Our starting design is a 74-residue minibinder that lays two helices against an ArnR1-like winged helix-turn-helix domain-containing protein from Methanomethylophilus alvi. All the structures here are predicted, and each outcome comes from scoring the modelled interface, with nothing measured.

Target sequence: MSEGKIATILAFAKKNSFVKTSSFNTHLKELGVSGKDCRGILDALADCGYLERTKTDGVVYLWRITPSGEDFLRRAGVSK

Starting design: SSEEEKKSIKEKIENIKRILEKLFDALLELSKAVKKSGSLSKKAKKAAKSFISFLFEAMADVNEHLNKIREKLS

Co-folded model of the target and the binder:
């Protein structure tokens, strides 16, 4: 996955903070990403340390950008 | 003007979201403390985790609502 797409996904997470997976699905579909691929992408970004995943008892997953993810945005020229 | 009013509302939304961010962080720390406790009973830990989870979900709903309002002002 390109640095540009990663930056776009992380920027969305930074702007919206504690984003539900369903909200990410909507955003990623607008970028041309299949709904079935969304969770795999988010999990991969969390494995890289760029996203933090929080699971609730209600099986809701919340996603938030980490300091490492913000550093990635700075290196990619997206630092707002 | 309408644009100045929208900007003011957006700023208030961002302030509320910053408060929510701090509350999320506090809840994460509380969750860690509950998990690590040697003095809380298994029943007390279960009740605390359920309450924390309820707060996470309620705050996530508020946050999502704020995000939608902000989008409508853009």
């Amino acid at each position: 996955m390109s640095e540009g797409k990663i930056a776009t996904i992380l920027a969305f997470a930074k702007k919206n903070s504690f984003v539900k997976t369903s909200s990410f699905n909507t955003h990623l579909k607008e970028l041309g990403v299949s709904g079935k691929d969304c969770r795999g992408i988010l999990d991969a970004l969390a494995d890289c340390g760029y996203l933090e995943r929080t699971k609730t008892d209600g099986v809701v997953y919340l996603w938030r950008i980490t300091p490492s993810g913000e550093d990635f945005l700075r290196r990619a020229g997206v630092s707002k | 003007s309408s644009e100045e009013e929208k900007k003011s509302i957006k700023e208030k939304i961002e302030n509320i979201k910053r408060i929510l961010e701090k509350l999320f962080d506090a809840l994460l720390e509380l969750s860690k403390a509950v998990k690590k406790s040697g003095s809380l009973s298994k029943k007390a830990k279960k009740a605390a985790k359920s309450f924390i989870s309820f707060l996470f979900e309620a705050m996530a709903d508020v946050n999502e609502h704020l995000n939608k309002i902000r989008e409508k002002l853009s």

On the binder's first helix, F24 rests against target F18 and L62, while E21 and D25 pair with target R64. On the second, F56 and A60 cover the target's strands, D61 and E64 pair with target K20, and N63, N67 and R70 hydrogen-bond to the target backbone from K15 to S17.

What happens if D61→R reverses a second-helix charge that forms a salt bridge with target K20? Predicted binding stays about the same. The arginine finds no lasting partner, so this bridge seems dispensable, perhaps because binder E64 also reaches that lysine.

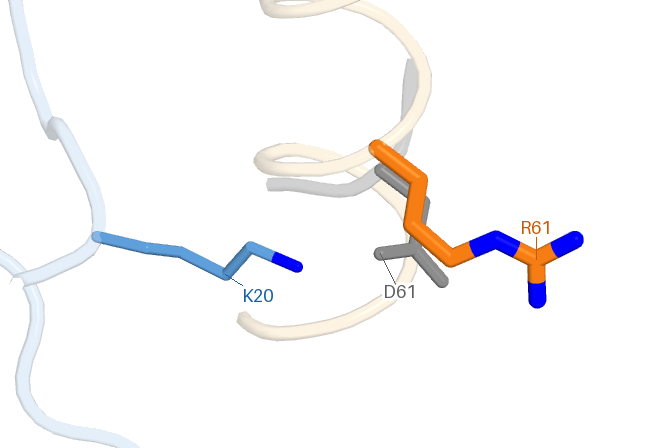
D61→R is shown near target K20, with the old side chain gray, the new one orange and the target's residues blue. Here and below, any dashes link polar atoms that lie close in one sampled model; the text counts only contacts that most of the models share.

How about F24→Y/N67→T, where the phenylalanine touches target F18 and L62 and the asparagine bonds to the backbone of target N16? The score is essentially level, and neither mutation is kept. Y24 lies against target F18 and R64 and hydrogen-bonds to target T54, while T67 only grazes target K15 and N16. A bond made in one place may offset bonds lost in another.

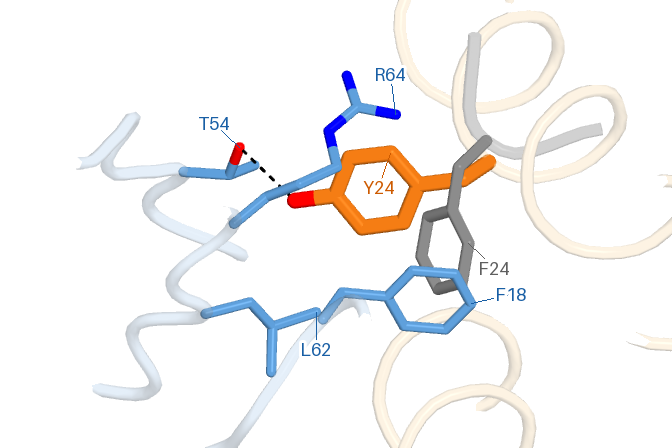
F24→Y is shown with target F18, T54, L62 and R64.

Binder E57, on the second helix, hydrogen-bonds to target T56 and the backbone of target G58, so what does shortening it with E57→D do? It is expected neither to help nor to hurt. The aspartate gives up both bonds, which suggests they contribute little, although a new contact between binder F56 and target T56 may compensate.

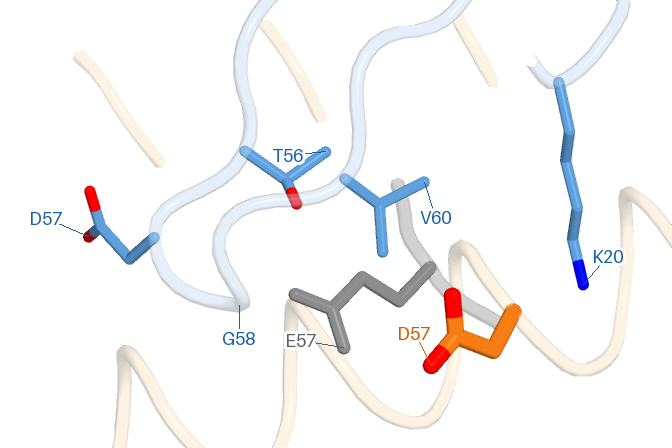
Binder E57→D is shown with target K20, T56, D57, G58 and V60.

What of K17→D/R70→P, replacing a lysine bonded to the backbone of target N16 and an arginine bonded to target K15 and N16? The pair is predicted to weaken binding, and the binder can no longer be placed reliably. Proline tends to disrupt helices, and aspartate cannot donate a hydrogen bond as lysine does, so either could be responsible.

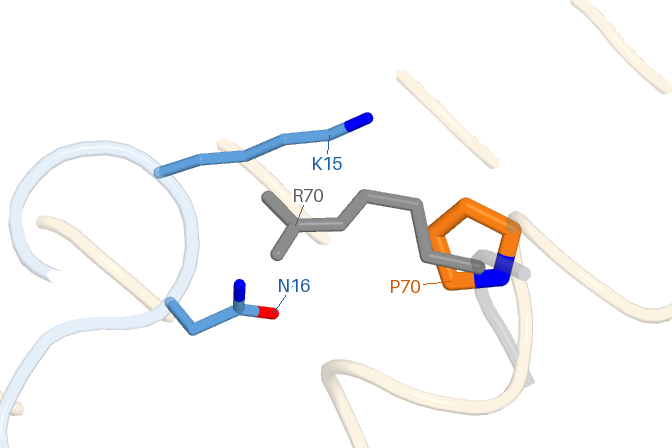
R70→P is laid onto the earlier design's pose beside target K15 and N16.

First-helix L28 only brushes target E52, T54 and R64, while binder N67 bonds to target N16; how does L28→R/N67→R fare? It scores much like the start, which remains the working design. R28 forms a salt bridge with target E52 but sits near the positive target R64, whose bridge to binder E21 disappears. R67 leans on target F12 and N16 without the old backbone bond. These changes plausibly cancel.

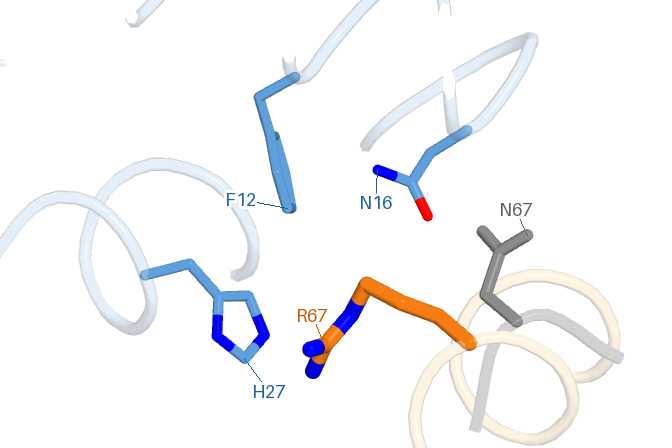
N67→R is shown with target F12, N16 and H27.

And F24→Y alone, adding a hydroxyl to the ring that meets target F18 and L62? This is a predicted gain, and it becomes the working design. The tyrosine still touches target F18, also meets T54 and R64, and hydrogen-bonds to T54. A ring with a polar tip seems to suit this border between greasy and polar surface. In hindsight, N67→T probably masked the benefit.

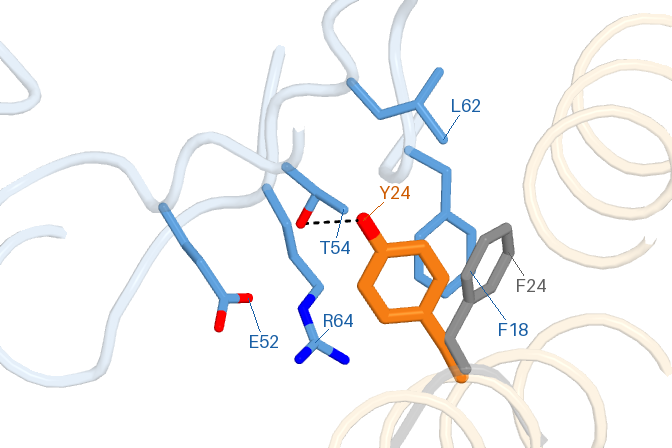
F24→Y is shown among target F18, E52, T54, L62 and R64.

Does S74→N matter, at the binder's terminal residue, which has no persistent contact with the target? The prediction hardly moves. Asparagine finds no partner either, as one might expect of a chain end away from the interface.

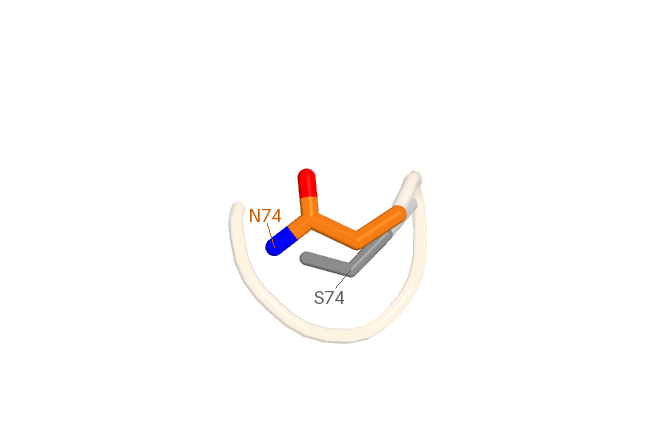
S74→N is shown with no target residue close enough to draw.

What follows from E21→R/Y24→F, when the glutamate engages target S17, F18 and R64, and the tyrosine bonds to target T54? This design is expected to be a weaker binder. R21 keeps a bond to target S17, but the salt bridge to R64 is gone, as is the ring's bond to T54. Undoing the tyrosine probably explains at least part of the loss; the arginine's share is unknown.

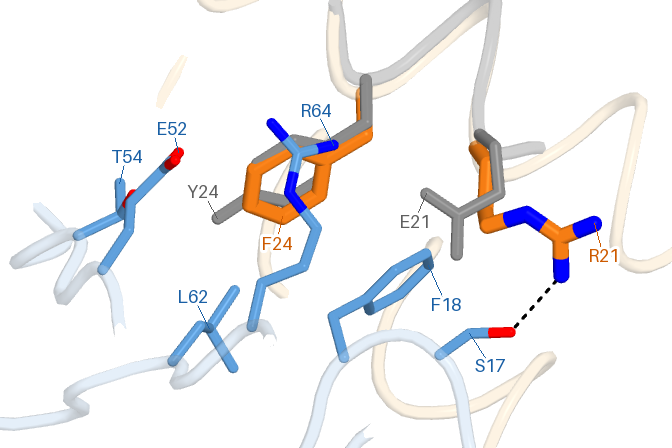
E21→R/Y24→F is shown with target S17, F18, T54, L62 and R64.

In the working design, E57 bonds to target T56 and touches target V60, so what if E57→L makes it hydrophobic? There is no appreciable predicted effect. Leucine touches both residues without the hydrogen bond, again suggesting that the carboxylate is optional.

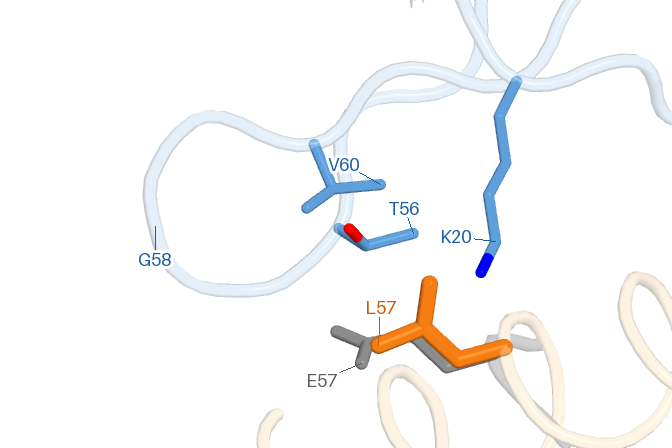
E57→L is shown with target K20, T56, G58 and V60.

What does E64→D do to a second-helix acid that, in this model, hydrogen-bonds to target S23? By the score, the two designs are comparable, and glutamate stays. The shorter acid still reaches target S23, which may be enough here, although binder Y24 loses its packing against target T54 and binder N63 its bond to target S17.

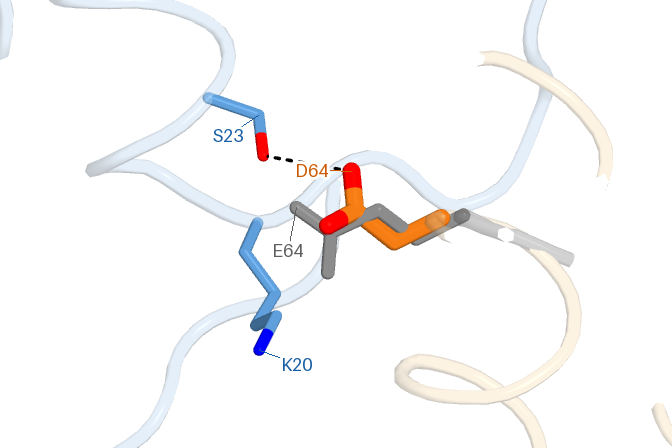
E64→D is shown beside target K20 and S23.

Binder K17 and N63 both bond to the backbone of target N16, and N63 also engages target S17 and F18; what comes of K17→H/N63→H? The predicted loss is large. No dependable bound arrangement emerges, so the new contacts are unknown. Rigid histidine rings may fit poorly against this stretch of backbone, but we cannot separate the two mutations.

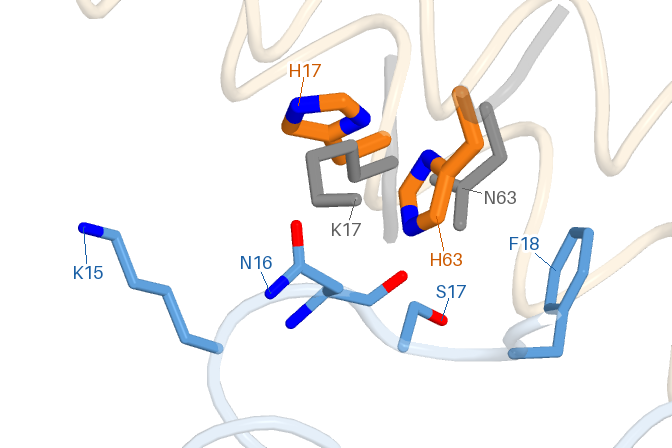
K17→H/N63→H is shown with target K15, N16, S17 and F18.

What would you expect from L28→T, given that the leucine only skims target E52, T54 and R64? It is inferior by the score, and the binder's placement becomes uncertain. Such faint contacts do not explain the result. Since arginine was tolerated here alongside another mutation, one possibility is that the short, branched threonine supports the helix less well than either longer residue.

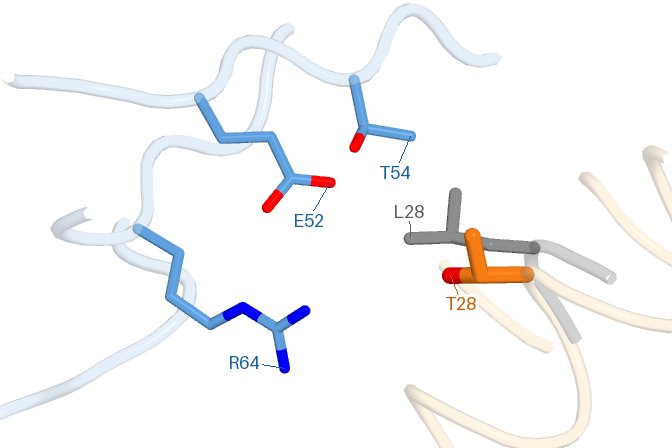
L28→T is shown near target E52, T54 and R64.

How does E57→I fare, putting a branched hydrocarbon where glutamate meets target T56 and V60? Predicted binding is much as before. Isoleucine keeps only the contact with target T56, and the position appears tolerant of both shape and charge.

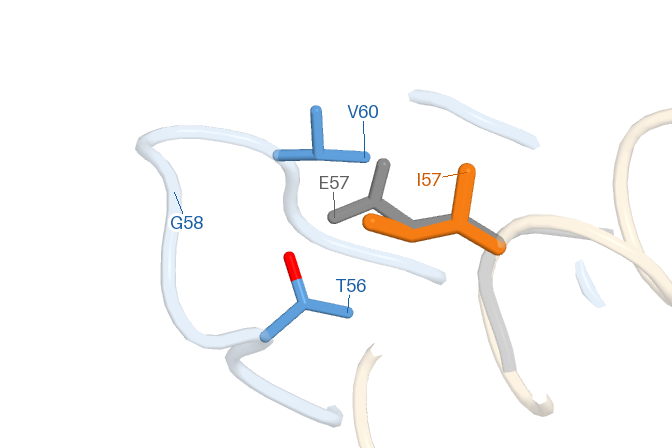
E57→I is shown with target T56, G58 and V60.

What about S50→K/N67→S on the second helix, where the serine scarcely reaches target D57 and the asparagine bonds to both backbone and side chain of target N16? The result is a near tie by the score, so neither is adopted. K50 remains at the fringe of target D57, and S67 retains a bond to the side chain of target N16. Elsewhere, new contacts with target F18 may balance those lost with N16, S17 and T54.

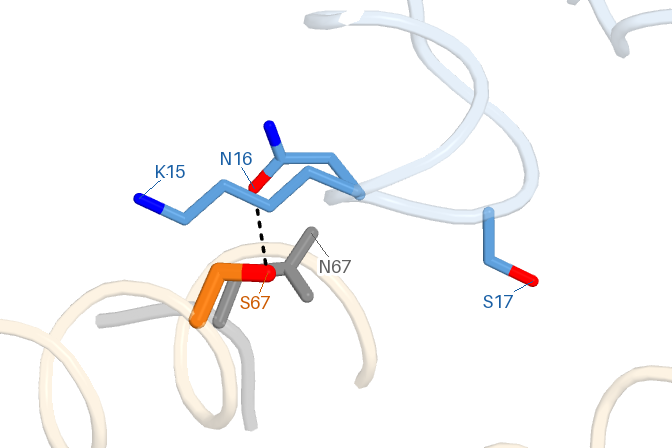
N67→S is shown with target K15, N16 and S17.

Near the end of the second helix, E71 forms a salt bridge with target K15; does shortening it with E71→D change anything? It is predicted to strengthen binding, and D71 joins Y24 in the working design. The bridge persists, and binder R70 now lies close to the like charge of target K15, so the contacts offer no clear explanation. Perhaps the shorter acid gives up less freedom when it pairs.

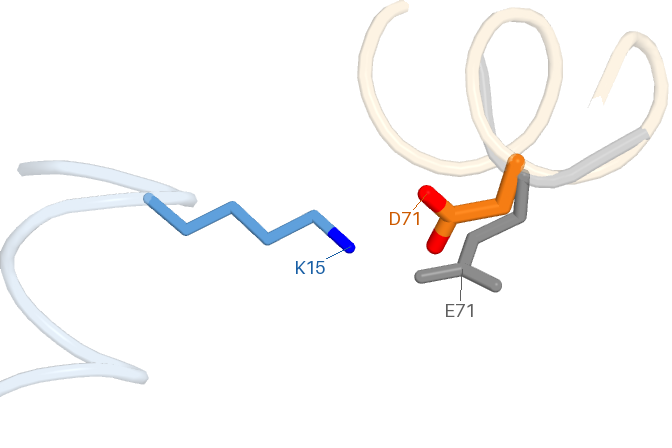
E71→D is shown beside target K15.

What if F56→L removes the second-helix ring that rests on target T54? No real change in binding is predicted, and phenylalanine stays. Leucine makes only glancing contact with target T54, T56 and L62, suggesting that the ring is not essential in this design.

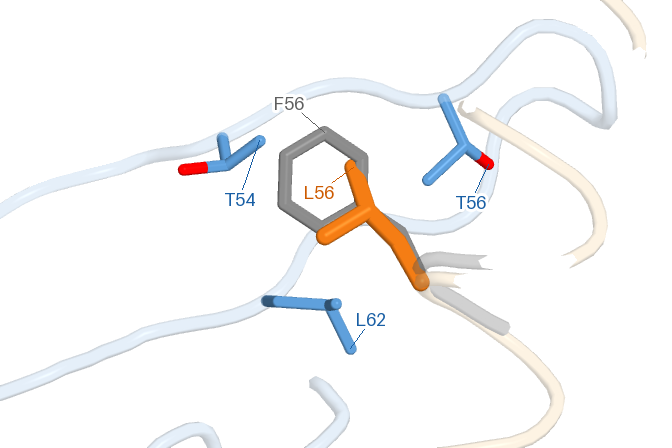
F56→L is shown with target T54, T56 and L62.

What happens when E21→I/E57→V removes two acids, the first engaging target S17, F18 and R64 and the second target T56 and V60? The design is superior by the score, and both mutations are carried forward. I21 nestles against target S17 and F18 without the salt bridge, V57 lightly touches target V60, and binder F56 and N63 gain contacts with target L62 and the F18 backbone, respectively. Hydrophobic cover for target F18 is a plausible reason, since other changes at binder position 57 were neutral, but neither mutation is tested alone.

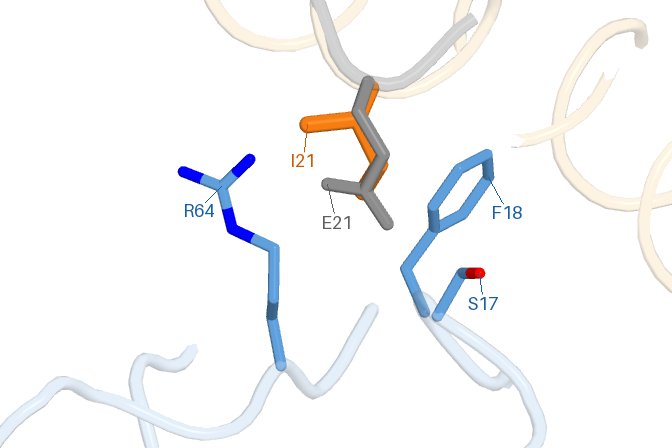
E21→I is shown with target S17, F18 and R64.

First-helix S31 has no regular partner on the target, so what does S31→R do? It is expected to help, and it enters the working design. The arginine hydrogen-bonds to the backbone of target K55, and binder S53 gains a bond to target D57. Its length probably lets it span a gap that serine cannot, extending the interface.

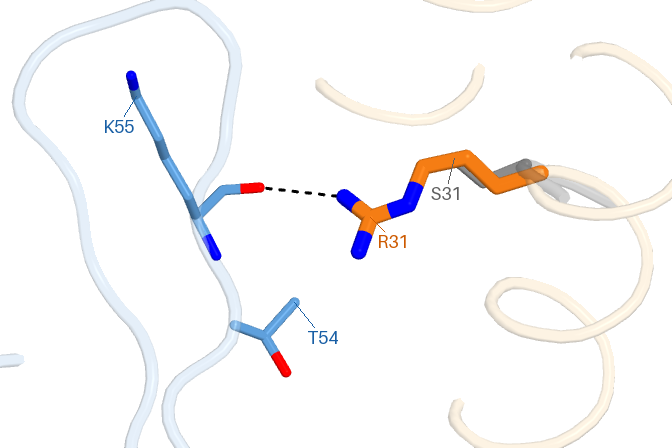
S31→R is shown near target T54 and K55.

How does E64→D/N67→S fare, now that the glutamate engages both K20 and S23 of the target and the asparagine still holds target N16? Together they are expected to hurt, and both are set aside. Side-chain bonds to target S23 and N16 survive, but the K20 salt bridge and N16 backbone bond vanish, as does binder K17's bond to target K15. Each mutation was tolerated in an earlier design, so either shortening both is too much or the changed surroundings make reach more important.

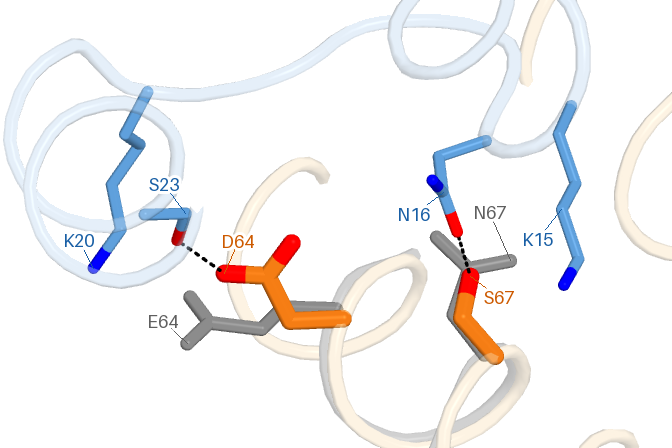
E64→D/N67→S is shown with target K15, N16, K20 and S23.

The best design overall therefore carries E21→I/F24→Y/S31→R/E57→V/E71→D. Its interface is modelled with confidence, and it is expected to be a far stronger binder than the start.

Final design: SSEEEKKSIKEKIENIKRILIKLYDALLELRKAVKKSGSLSKKAKKAAKSFISFLFVAMADVNEHLNKIRDKLS

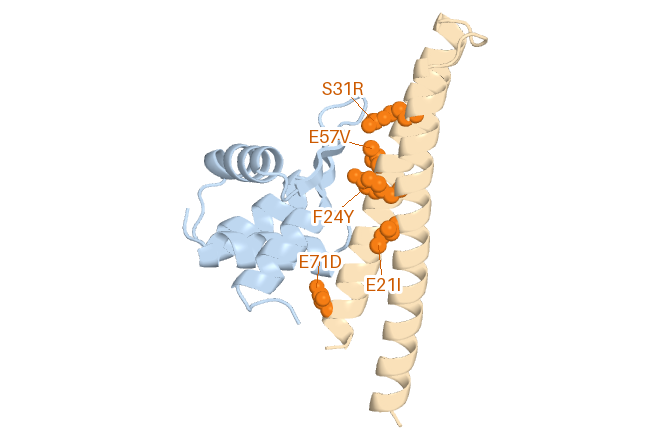
The final complex is shown with the target pale blue, the binder pale orange and the side chains that differ from the start as orange spheres.

So what does this target want from a binder? The predictions favor hydrophobic cover over target F18 and L62, supplied here by binder L20, I21, Y24, F56, M59 and A60, with tyrosine at 24 also bonding to target T54. Around that center, they favor hydrogen-bond donors that reach the target backbone: binder K17, N63, N67 and R70 along target K15 to F18, and a long arginine at 31 for target K55. Binder acids D25, E64 and D71 meet target R64, K20 and K15, with aspartate preferred to glutamate at 71. Binder positions 56, 57, 61 and 74 tolerate the substitutions tried.

The predictions argue against threonine at binder position 28 and against the pairs K17→D/R70→P, E21→R/Y24→F, E64→D/N67→S and especially K17→H/N63→H. Taken together, they favor keeping the helices intact, target F18 covered and the hydrogen bonds to the target's backbone within reach.